Interviewer: The target is the bacterial alkaline phosphatase synthesis transcriptional regulatory protein PhoP: MAKIAIIDDDPDIVDASSLVLQSKGYDVITASNPTDGYKIVMEQNPDLIILDVMMIEPDDGFFLAQKFRKMNIDTPIIMYTSVSKSLGMEFGASEMVPVDDFVEKPISPETLVDKVEKLLAIHLKE

The starting antibody Fv is: VH: QVQLQESGPGLVKPSQTLSLTCSFSGFSLSTSDMGVGWIRQPSGKGLEWLAHIYFNDIKRYNPSLKSRLTISKDTSKNQVSLKITSVTAADTAVYFCARRELFSYRFDSWGQGTLVTVSS VL: DIQMTQSTSSLSASVGDRVTITCRASQSIAPFLNWYQQKPGKAVKLLIYWTDDLQSGVPSRFSGSGSGTDYTLTISSLQQEDFATYFCQQTASITKTFGQGTKLEIK

Modelled complex:
């Protein structure tokens, strides 16, 4: 049973995403701030991370993603955030954030689950 | 090459408003994911973070001082300003501005500081 | 607010010594801990961010470690230019709290 971490300070996002992922049989662990997010990844070794960008600081999620990669944690990361490129952030070929997908809020929880399932299928086959 | 320089009044009387300006070059708040913050250091004491502002006008303030602080930016002039109202002798310090790159979560470039003395 | 305590305000060491400077947080902050160097008449310099990541251009004799509430900055072989005051900073909360500093004096 795959374990999914959701690191997001919005309880509505966490609750909705947790319900749909749990209905699909996933084990879900959550954190509402960057320090707890770091802790649950280090201690519980999730199979996939859904990571908000803006928590205490508008770049907390990017900084966590970069820190995990510098620690050689290759766990799939979906950035799920309200931050857009129109705010002056450049993603894609940028060296700033080595993540597996970047998803701008809002999308339906079902669409998010589909993205989770695709990344887990690729990662597990490796 | 990133450079920041503080300017301020040097001397301010108690109860007045302290106004500080940070002028910077080598980056822009209009087209980049940057922030600028203010940190102060009373003589012989540690550093105290005051506030920072991002390119998209998101602002963060030290909660213990928030009622007295106002941070603002002028992106066309590459300047960030800090106002501190109702100053007392406790506000006497060297004031630094520093860059915070949005994806770096740290103050990676600092000005050399400007001394402000609050005295009657 | 998260209080940062540097229990040693001043320490002396000789060139070539291994030096450690410690910092304690009032609650868990991992990995949100930075180290800065301040020299008289010079701009403050970032040394270490995210507990143990070396800032570009900083000599490799500087290193950081720690977890939870306890953090250290290590200088593996002290050089003459390392005379300075060293500050830790947490960035885990809105208030970006600094330690009070540790002044390193070279004999």
């Amino acid at each position: 049973m795959a374990k999914i971490a959701i690191i997001d300070d919005d309880p509505d996002i966490v609750d909705a995403s947790s319900l749909v992922l749990q209905s699909k049989g996933y084990d879900v662990i959550t954190a509402s701030n960057p320090t707890d997010g770091y802790k649950i990844v280090m201690e519980q070794n999730p199979d996939l991370i859904i990571l908000d960008v803006m928590m205490i600081e508008p770049d907390d999620g990017f900084f966590l993603a970069q820190k995990f990669r510098k620690m050689n944690i290759d766990t799939p990361i979906i950035m799920y955030t309200s931050v857009s490129k129109s705010l002056g952030m450049e993603f894609g070929a940028s060296e700033m954030v080595p993540v597996d997908d970047f998803v701008e809020k809002p999308i339906s929880p079902e669409t998010l689950v589909d993205k989770v399932e695709k990344l887990l299928a690729i990662h597990l086959k490796e | 090459q990133v450079q920041l320089q503080e300017s301020g009044p040097g001397l301010v009387k108690p109860s007045q408003t302290l106004s500080l300006t940070c002028s910077f070059s080598g980056f822009s708040l209009s087209t980049s994911d940057m922030g600028v913050g203010w940190i102060r250091q009373p003589s012989g004491k540690g550093l105290e973070w005051l506030a920072h502002i991002y390119f998209n006008d998101i602002k963060r303030y030290n909660p213990s001082l928030k009622s007295r602080l106002t941070i603002s930016k002028d992106t066309s002039k590459n300047q960030v300003s800090l106002k501190i109202t109702s100053v007392t002798a406790a506000d006497t310090a060297v004031y630094f501005c520093a860059r915070r790159e949005l994806f770096s979560y740290r103050f990676d470039s600092w000005g050399q500081g400007t001394l402000v003395t609050v005295s009657s | 607010d998260i209080q940062m305590t540097q229990s040693t305000s001043s320490l002396s060491a000789s060139v070539g010594d291994r030096v450690t400077i410690t910092c304690r947080a009032s609650q868990s902050i991992a990995p949100f801990l930075n180290w800065y160097q301040q020299k008289p008449g010079k701009a403050v310099k970032l040394l270490i961010y995210w507990t143990d990541d070396l800032q570009s251009g900083v000599p490799s004799r500087f290193s950081g470690s720690g977890s939870g509430t306890d953090y250290t900055l290590t200088i593996s072989s002290l050089q003459q230019e390392d005379f300075a005051t060293y500050f830790c900073q947490q960035t885990a909360s809105i208030t970006k709290t600094f330690g009070q500093g540790t002044k390193l004096e070279i004999k």

Designer: All structures and binding outcomes here are computed predictions, not measurements.

Interviewer: Numbering each chain sequentially, take VL Ala30 to Val. Which way does binding move?

Designer: Sharply downward, in the prediction. Ala30, in CDR-L1, rests against target Tyr38, and with valine no reliable binding arrangement emerges. The branched side chain may need more room than is available.

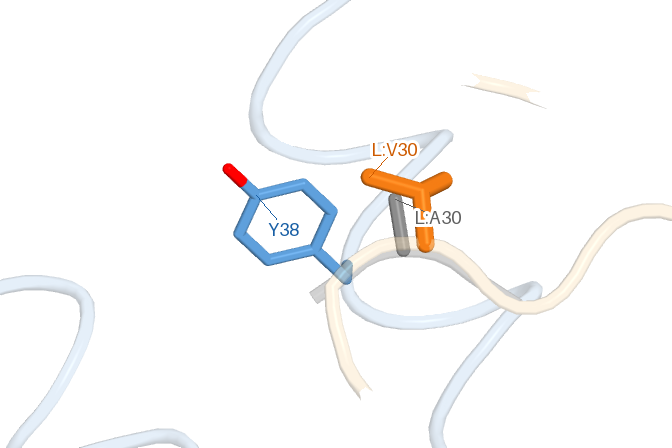
VL Ala30 to Val beside target Tyr38, with the old side chain gray, the new one orange and target residues blue. These views use one predicted model apiece and draw its polar contacts as dashes; the text goes by what most predictions agree on, which may be fewer bonds.

Interviewer: Give me a call on VL Phe32 to Lys: keep, cut or indifferent?

Designer: Cut; predicted binding is far worse. This CDR-L1 ring touches target Pro34, Thr35, Phe63 and Leu64, and the lysine design cannot be placed with confidence. In this setting, those largely nonpolar contacts may be hard to spare.

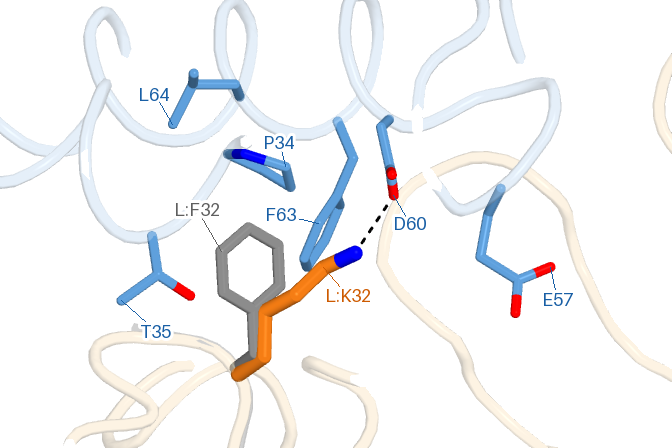
VL Phe32 to Lys, with target Pro34, Thr35, Glu57, Asp60, Phe63 and Leu64.

Interviewer: Can VH Tyr54 to Met be regarded as beneficial?

Designer: No, it is predicted to be highly detrimental. Tyr54, in CDR-H2, hydrogen-bonds to target Glu57 and lies against target Pro58. Methionine has neither the hydroxyl nor the ring, which may explain why no convincing complex results.

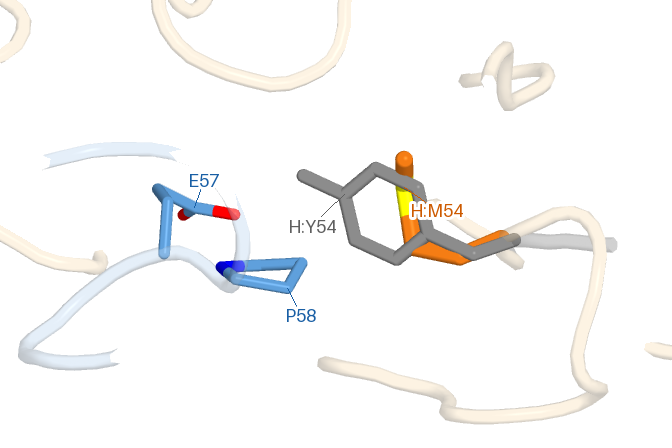
VH Tyr54 to Met, laid onto the earlier design's pose, with target Glu57 and Pro58.

Interviewer: What is the impact of VH Asp33 to Leu on binding strength?

Designer: Predicted strength increases, and this design becomes the incumbent, the best so far. The CDR-H1 aspartate only grazes target Glu90, whereas leucine settles against target Phe91. Replacing a negative charge near another with a hydrophobic contact plausibly helps. Elsewhere, VH Phe103 gains contact with target Asp59, while VL Lys96 loses its packing against target Glu57.

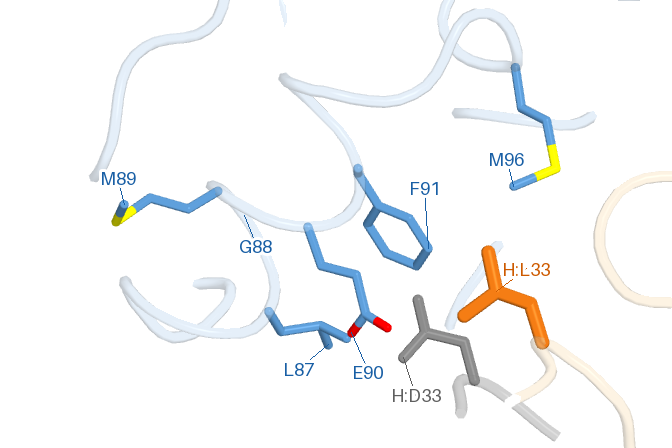
VH Asp33 to Leu, with target residues including Leu87, Glu90, Phe91 and Met96.

Interviewer: With VH Leu33 carried forward, does the VL Ala30 to Val design bind more tightly than the incumbent?

Designer: No, modelled binding is weaker. Valine meets target Tyr38 just as alanine does, so the contacts alone don't explain the loss.

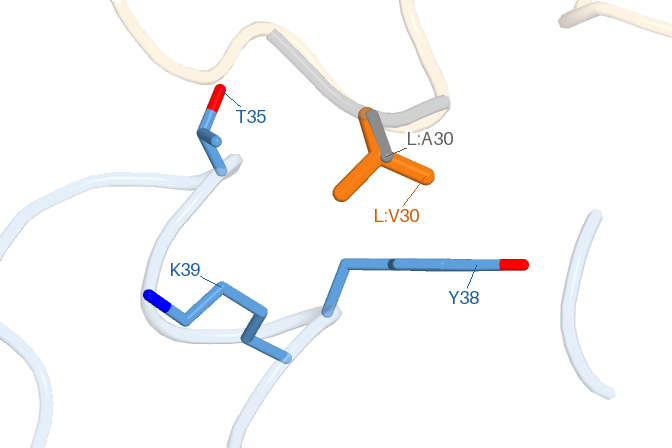
VL Ala30 to Val, with target Thr35, Tyr38 and Lys39.

Interviewer: In which direction does VL Pro31 to Ala take binding?

Designer: Downward, as computed. This CDR-L1 proline sits against target Tyr38 and Lys67, while alanine holds no lasting contact. New contacts appear elsewhere, including VL Trp50 with target Tyr38, but the hydrogen bonds from VL Tyr49 to target Lys70 and VL Trp50 to target Lys67 disappear. Proline's rigid ring may both supply packing and shape the loop.

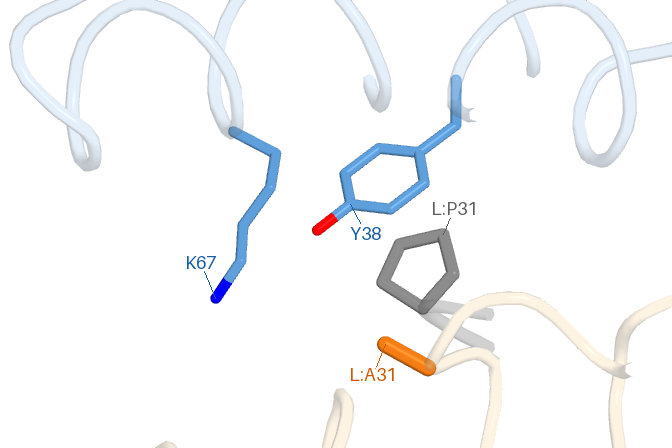
VL Pro31 to Ala, with target Tyr38 and Lys67.

Interviewer: Keep, cut or indifferent on VL Ile94 to Lys?

Designer: Cut; expected binding worsens greatly. Ile94, in CDR-L3, only brushes target Ile56, yet lysine leaves the complex uncertain. A charge may be unwelcome beside that nonpolar residue, though so faint a contact hardly accounts for the size of the drop.

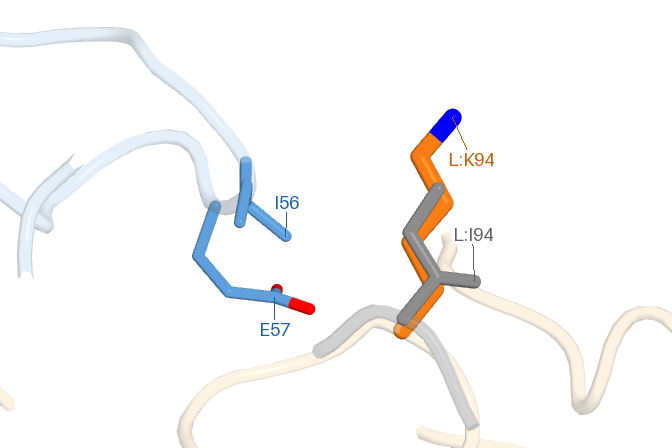
VL Ile94 to Lys, with target Ile56 and Glu57.

Interviewer: Does VH Gly35 to Thr benefit engagement of the target?

Designer: No, it is predicted to be inconsequential here, so glycine stays. Neither residue at this CDR-H1 position touches the target consistently. VH Arg60 picks up packing against target Glu57, and VH Phe103 against target Val97, without evident benefit.

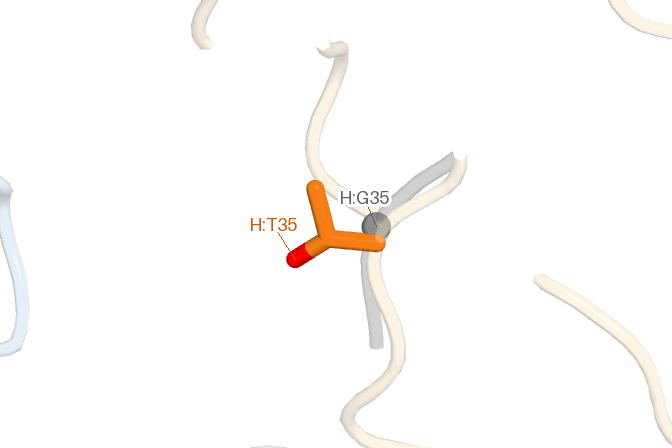
VH Gly35 to Thr, with no target residue close enough to be drawn.

Interviewer: How does VL Pro31 to Val affect binding strength?

Designer: Computed strength decreases. Valine retains the contact with target Tyr38 but loses target Lys67. VL Phe32 gains contact with target Leu64, and VL Asp53 a salt bridge to target Lys70, yet these don't compensate. A similarly sized side chain apparently cannot stand in for proline's ring.

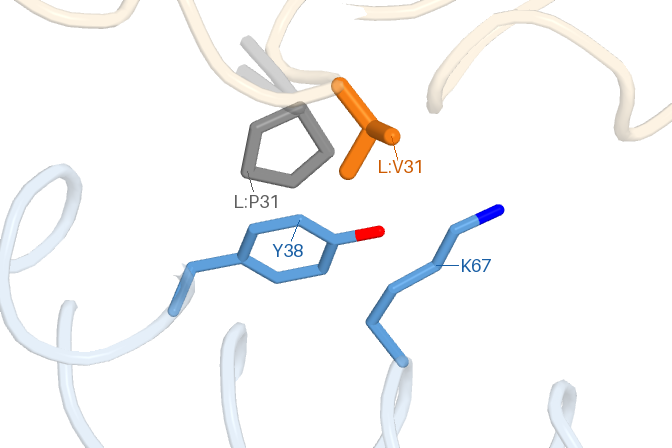
VL Pro31 to Val, with target Tyr38 and Lys67.

Interviewer: Does VH Tyr54 to Val give tighter binding than the incumbent?

Designer: No, predicted binding is weaker. Valine cannot make tyrosine's hydrogen bond to target Glu57 and scarcely reaches target Pro58. Together with the methionine result, this suggests the site suits a ring with a polar tip.

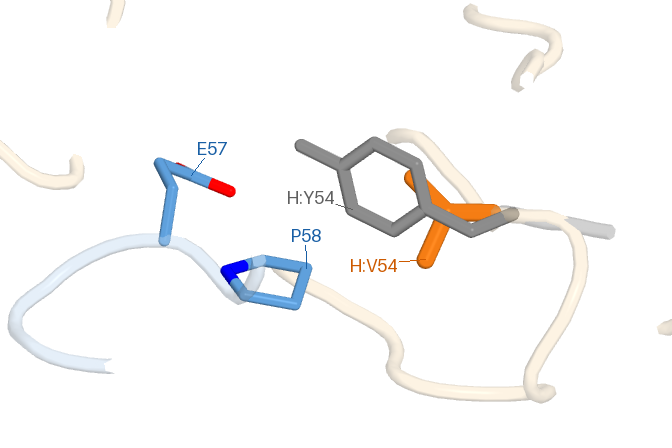
VH Tyr54 to Val, with target Glu57 and Pro58.

Interviewer: Which way does binding go with VL Phe32 to Lys on this incumbent?

Designer: Strongly upward, by prediction, making this the new incumbent. In the VH Leu33 design, VL Phe32 contacts only target Pro34, and lysine trades that for a salt bridge with target Asp60. VH Leu102 gains contact with target Pro58, VH Phe103 reaches target Val53, and VL Ile29 forms a backbone hydrogen bond with target Thr35. Hydrogen bonds are lost from VH His52, VH Arg60 and VL Tyr49 to target Glu57, Ile56 and Lys70, respectively.

The same mutation fares badly in the starting design, and the only difference is VH Leu33. Perhaps leucine seats the antibody so that the ring matters less and lysine can reach its partner.

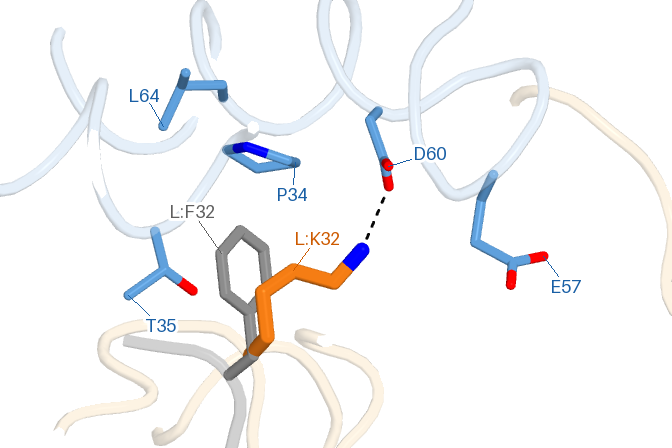
VL Phe32 to Lys, with target Pro34, Thr35, Glu57, Asp60 and Leu64.

Interviewer: With VH Leu33 and VL Lys32 in place, what is your call on VL Pro31 to Ala?

Designer: Cut; modelled binding is much worse. Proline leans on target Tyr38, while the alanine design finds no dependable fit. A looser backbone could unsettle the neighbouring VL Lys32.

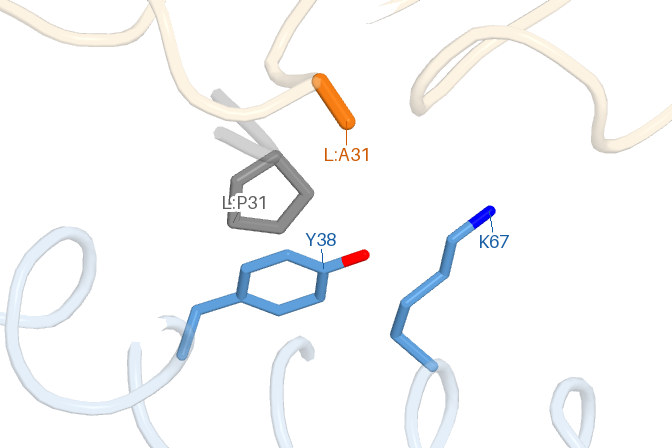
VL Pro31 to Ala, with target Tyr38 and Lys67.

Interviewer: Is VL Ala30 to Val beneficial in this setting?

Designer: No, it is predicted to be severely detrimental. Alanine still touches target Tyr38, and valine leaves the antibody's placement in doubt. Valine loses in every background tried, consistent with a tight space.

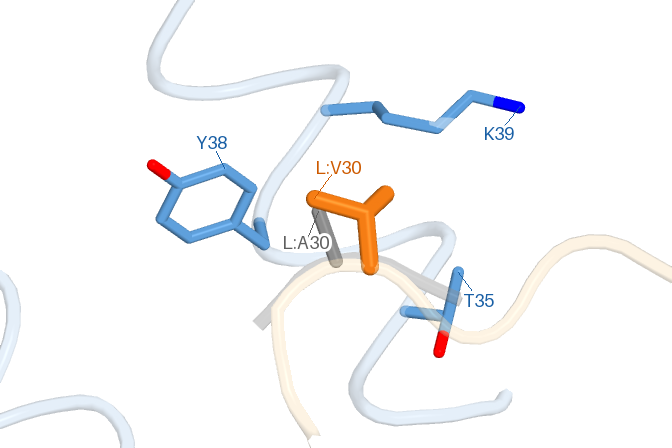
VL Ala30 to Val, with target Thr35, Tyr38 and Lys39.

Interviewer: What does VH Gly35 to Thr do to this incumbent's binding strength?

Designer: Predicted strength falls steeply. Neither residue makes a stable target contact, but the antibody shifts. The contacts that VH Leu102, VH Phe103 and VL Ile29 gained alongside VL Lys32 vanish, the VH His52 and Arg60 hydrogen bonds return, and VH Ile58 meets target Pro58. Threonine's bulk seems tolerable in the earlier arrangement but not in this one.

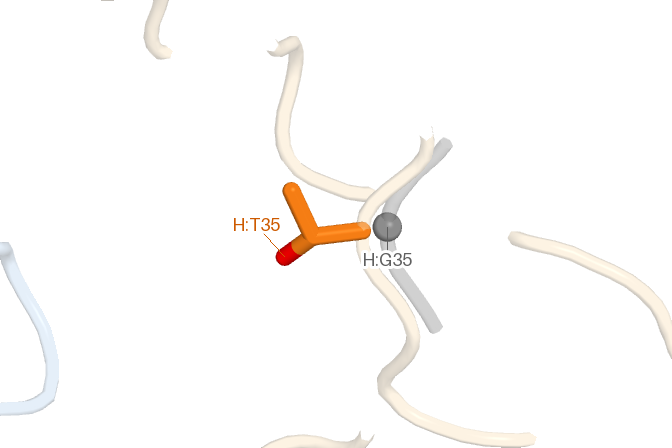
VH Gly35 to Thr, with the old binder laid onto the new pose and no target residue near enough to be drawn.

Interviewer: Does the VL Pro31 to Ile design bind more tightly than the incumbent?

Designer: No, binding is expected to be far weaker. Proline's contact with target Tyr38 gives way to an unresolved interface. Isoleucine is hydrophobic too, so that property alone seems insufficient.

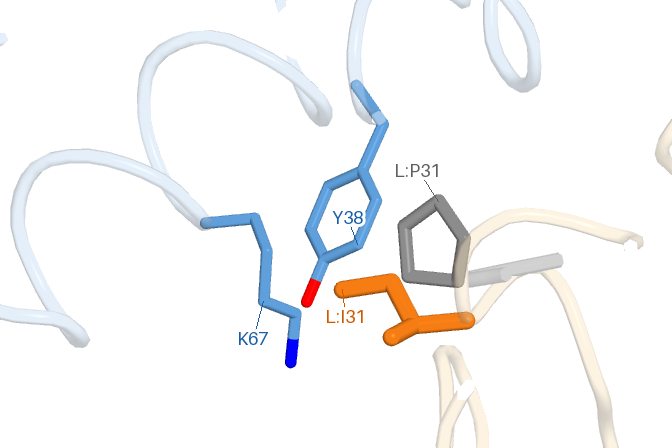
VL Pro31 to Ile, laid onto the earlier design's pose, with target Tyr38 and Lys67.

Interviewer: What is the direction for VL Pro31 to Phe?

Designer: Far downward, in the model. Phenylalanine could in principle stack on target Tyr38, where proline sits, but no trustworthy complex emerges. Small, branched and aromatic replacements all lose, which suggests proline's backbone constraint matters.

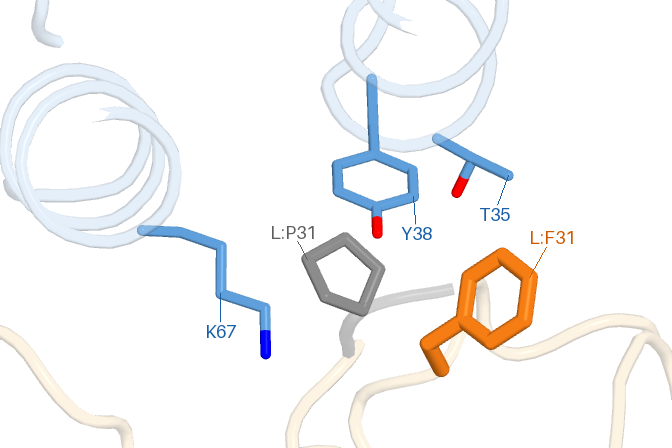
VL Pro31 to Phe, with target Thr35, Tyr38 and Lys67.

Interviewer: Which design is best overall?

Designer: The one carrying VH Asp33 to Leu and VL Phe32 to Lys. Its predicted binding is far better than the starting design's, with moderate confidence in the interface.

Its sequence is: VH: QVQLQESGPGLVKPSQTLSLTCSFSGFSLSTSLMGVGWIRQPSGKGLEWLAHIYFNDIKRYNPSLKSRLTISKDTSKNQVSLKITSVTAADTAVYFCARRELFSYRFDSWGQGTLVTVSS VL: DIQMTQSTSSLSASVGDRVTITCRASQSIAPKLNWYQQKPGKAVKLLIYWTDDLQSGVPSRFSGSGSGTDYTLTISSLQQEDFATYFCQQTASITKTFGQGTKLEIK

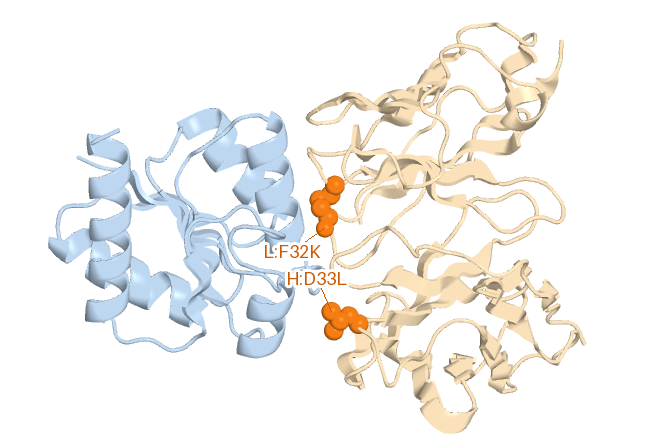
The whole final complex, with the target pale blue, the binder pale orange, and VH Leu33 and VL Lys32 as orange spheres.

Interviewer: What does this target want from a binder?

Designer: The predictions favor positive charges facing the target's acidic stretch: VL Lys96 at Glu57, VH Arg100 at Asp59 and, once VH Leu33 is present, VL Lys32 at Asp60. Negative charges at VL Asp52 and Asp53 answer target Lys67 and Lys70.

They also favor hydrophobic packing, with VH Leu33 on target Phe91, VH Phe103 on target Val53, Phe62 and Phe91, and VH Tyr105 and VL Trp50 on target Phe63. Apart from VH Leu33 and VL Lys32, these roles rest on modelled contacts alone.

The mutations support keeping VH Tyr54 for its ring and hydroxyl at target Glu57 and Pro58, and small VL Ala30 and rigid VL Pro31 against target Tyr38. The predictions disfavor replacing those residues, putting lysine at VL position 94, or pairing VH Thr35 with VL Lys32. They also argue against assuming that a mutation's effect carries over from one background to another.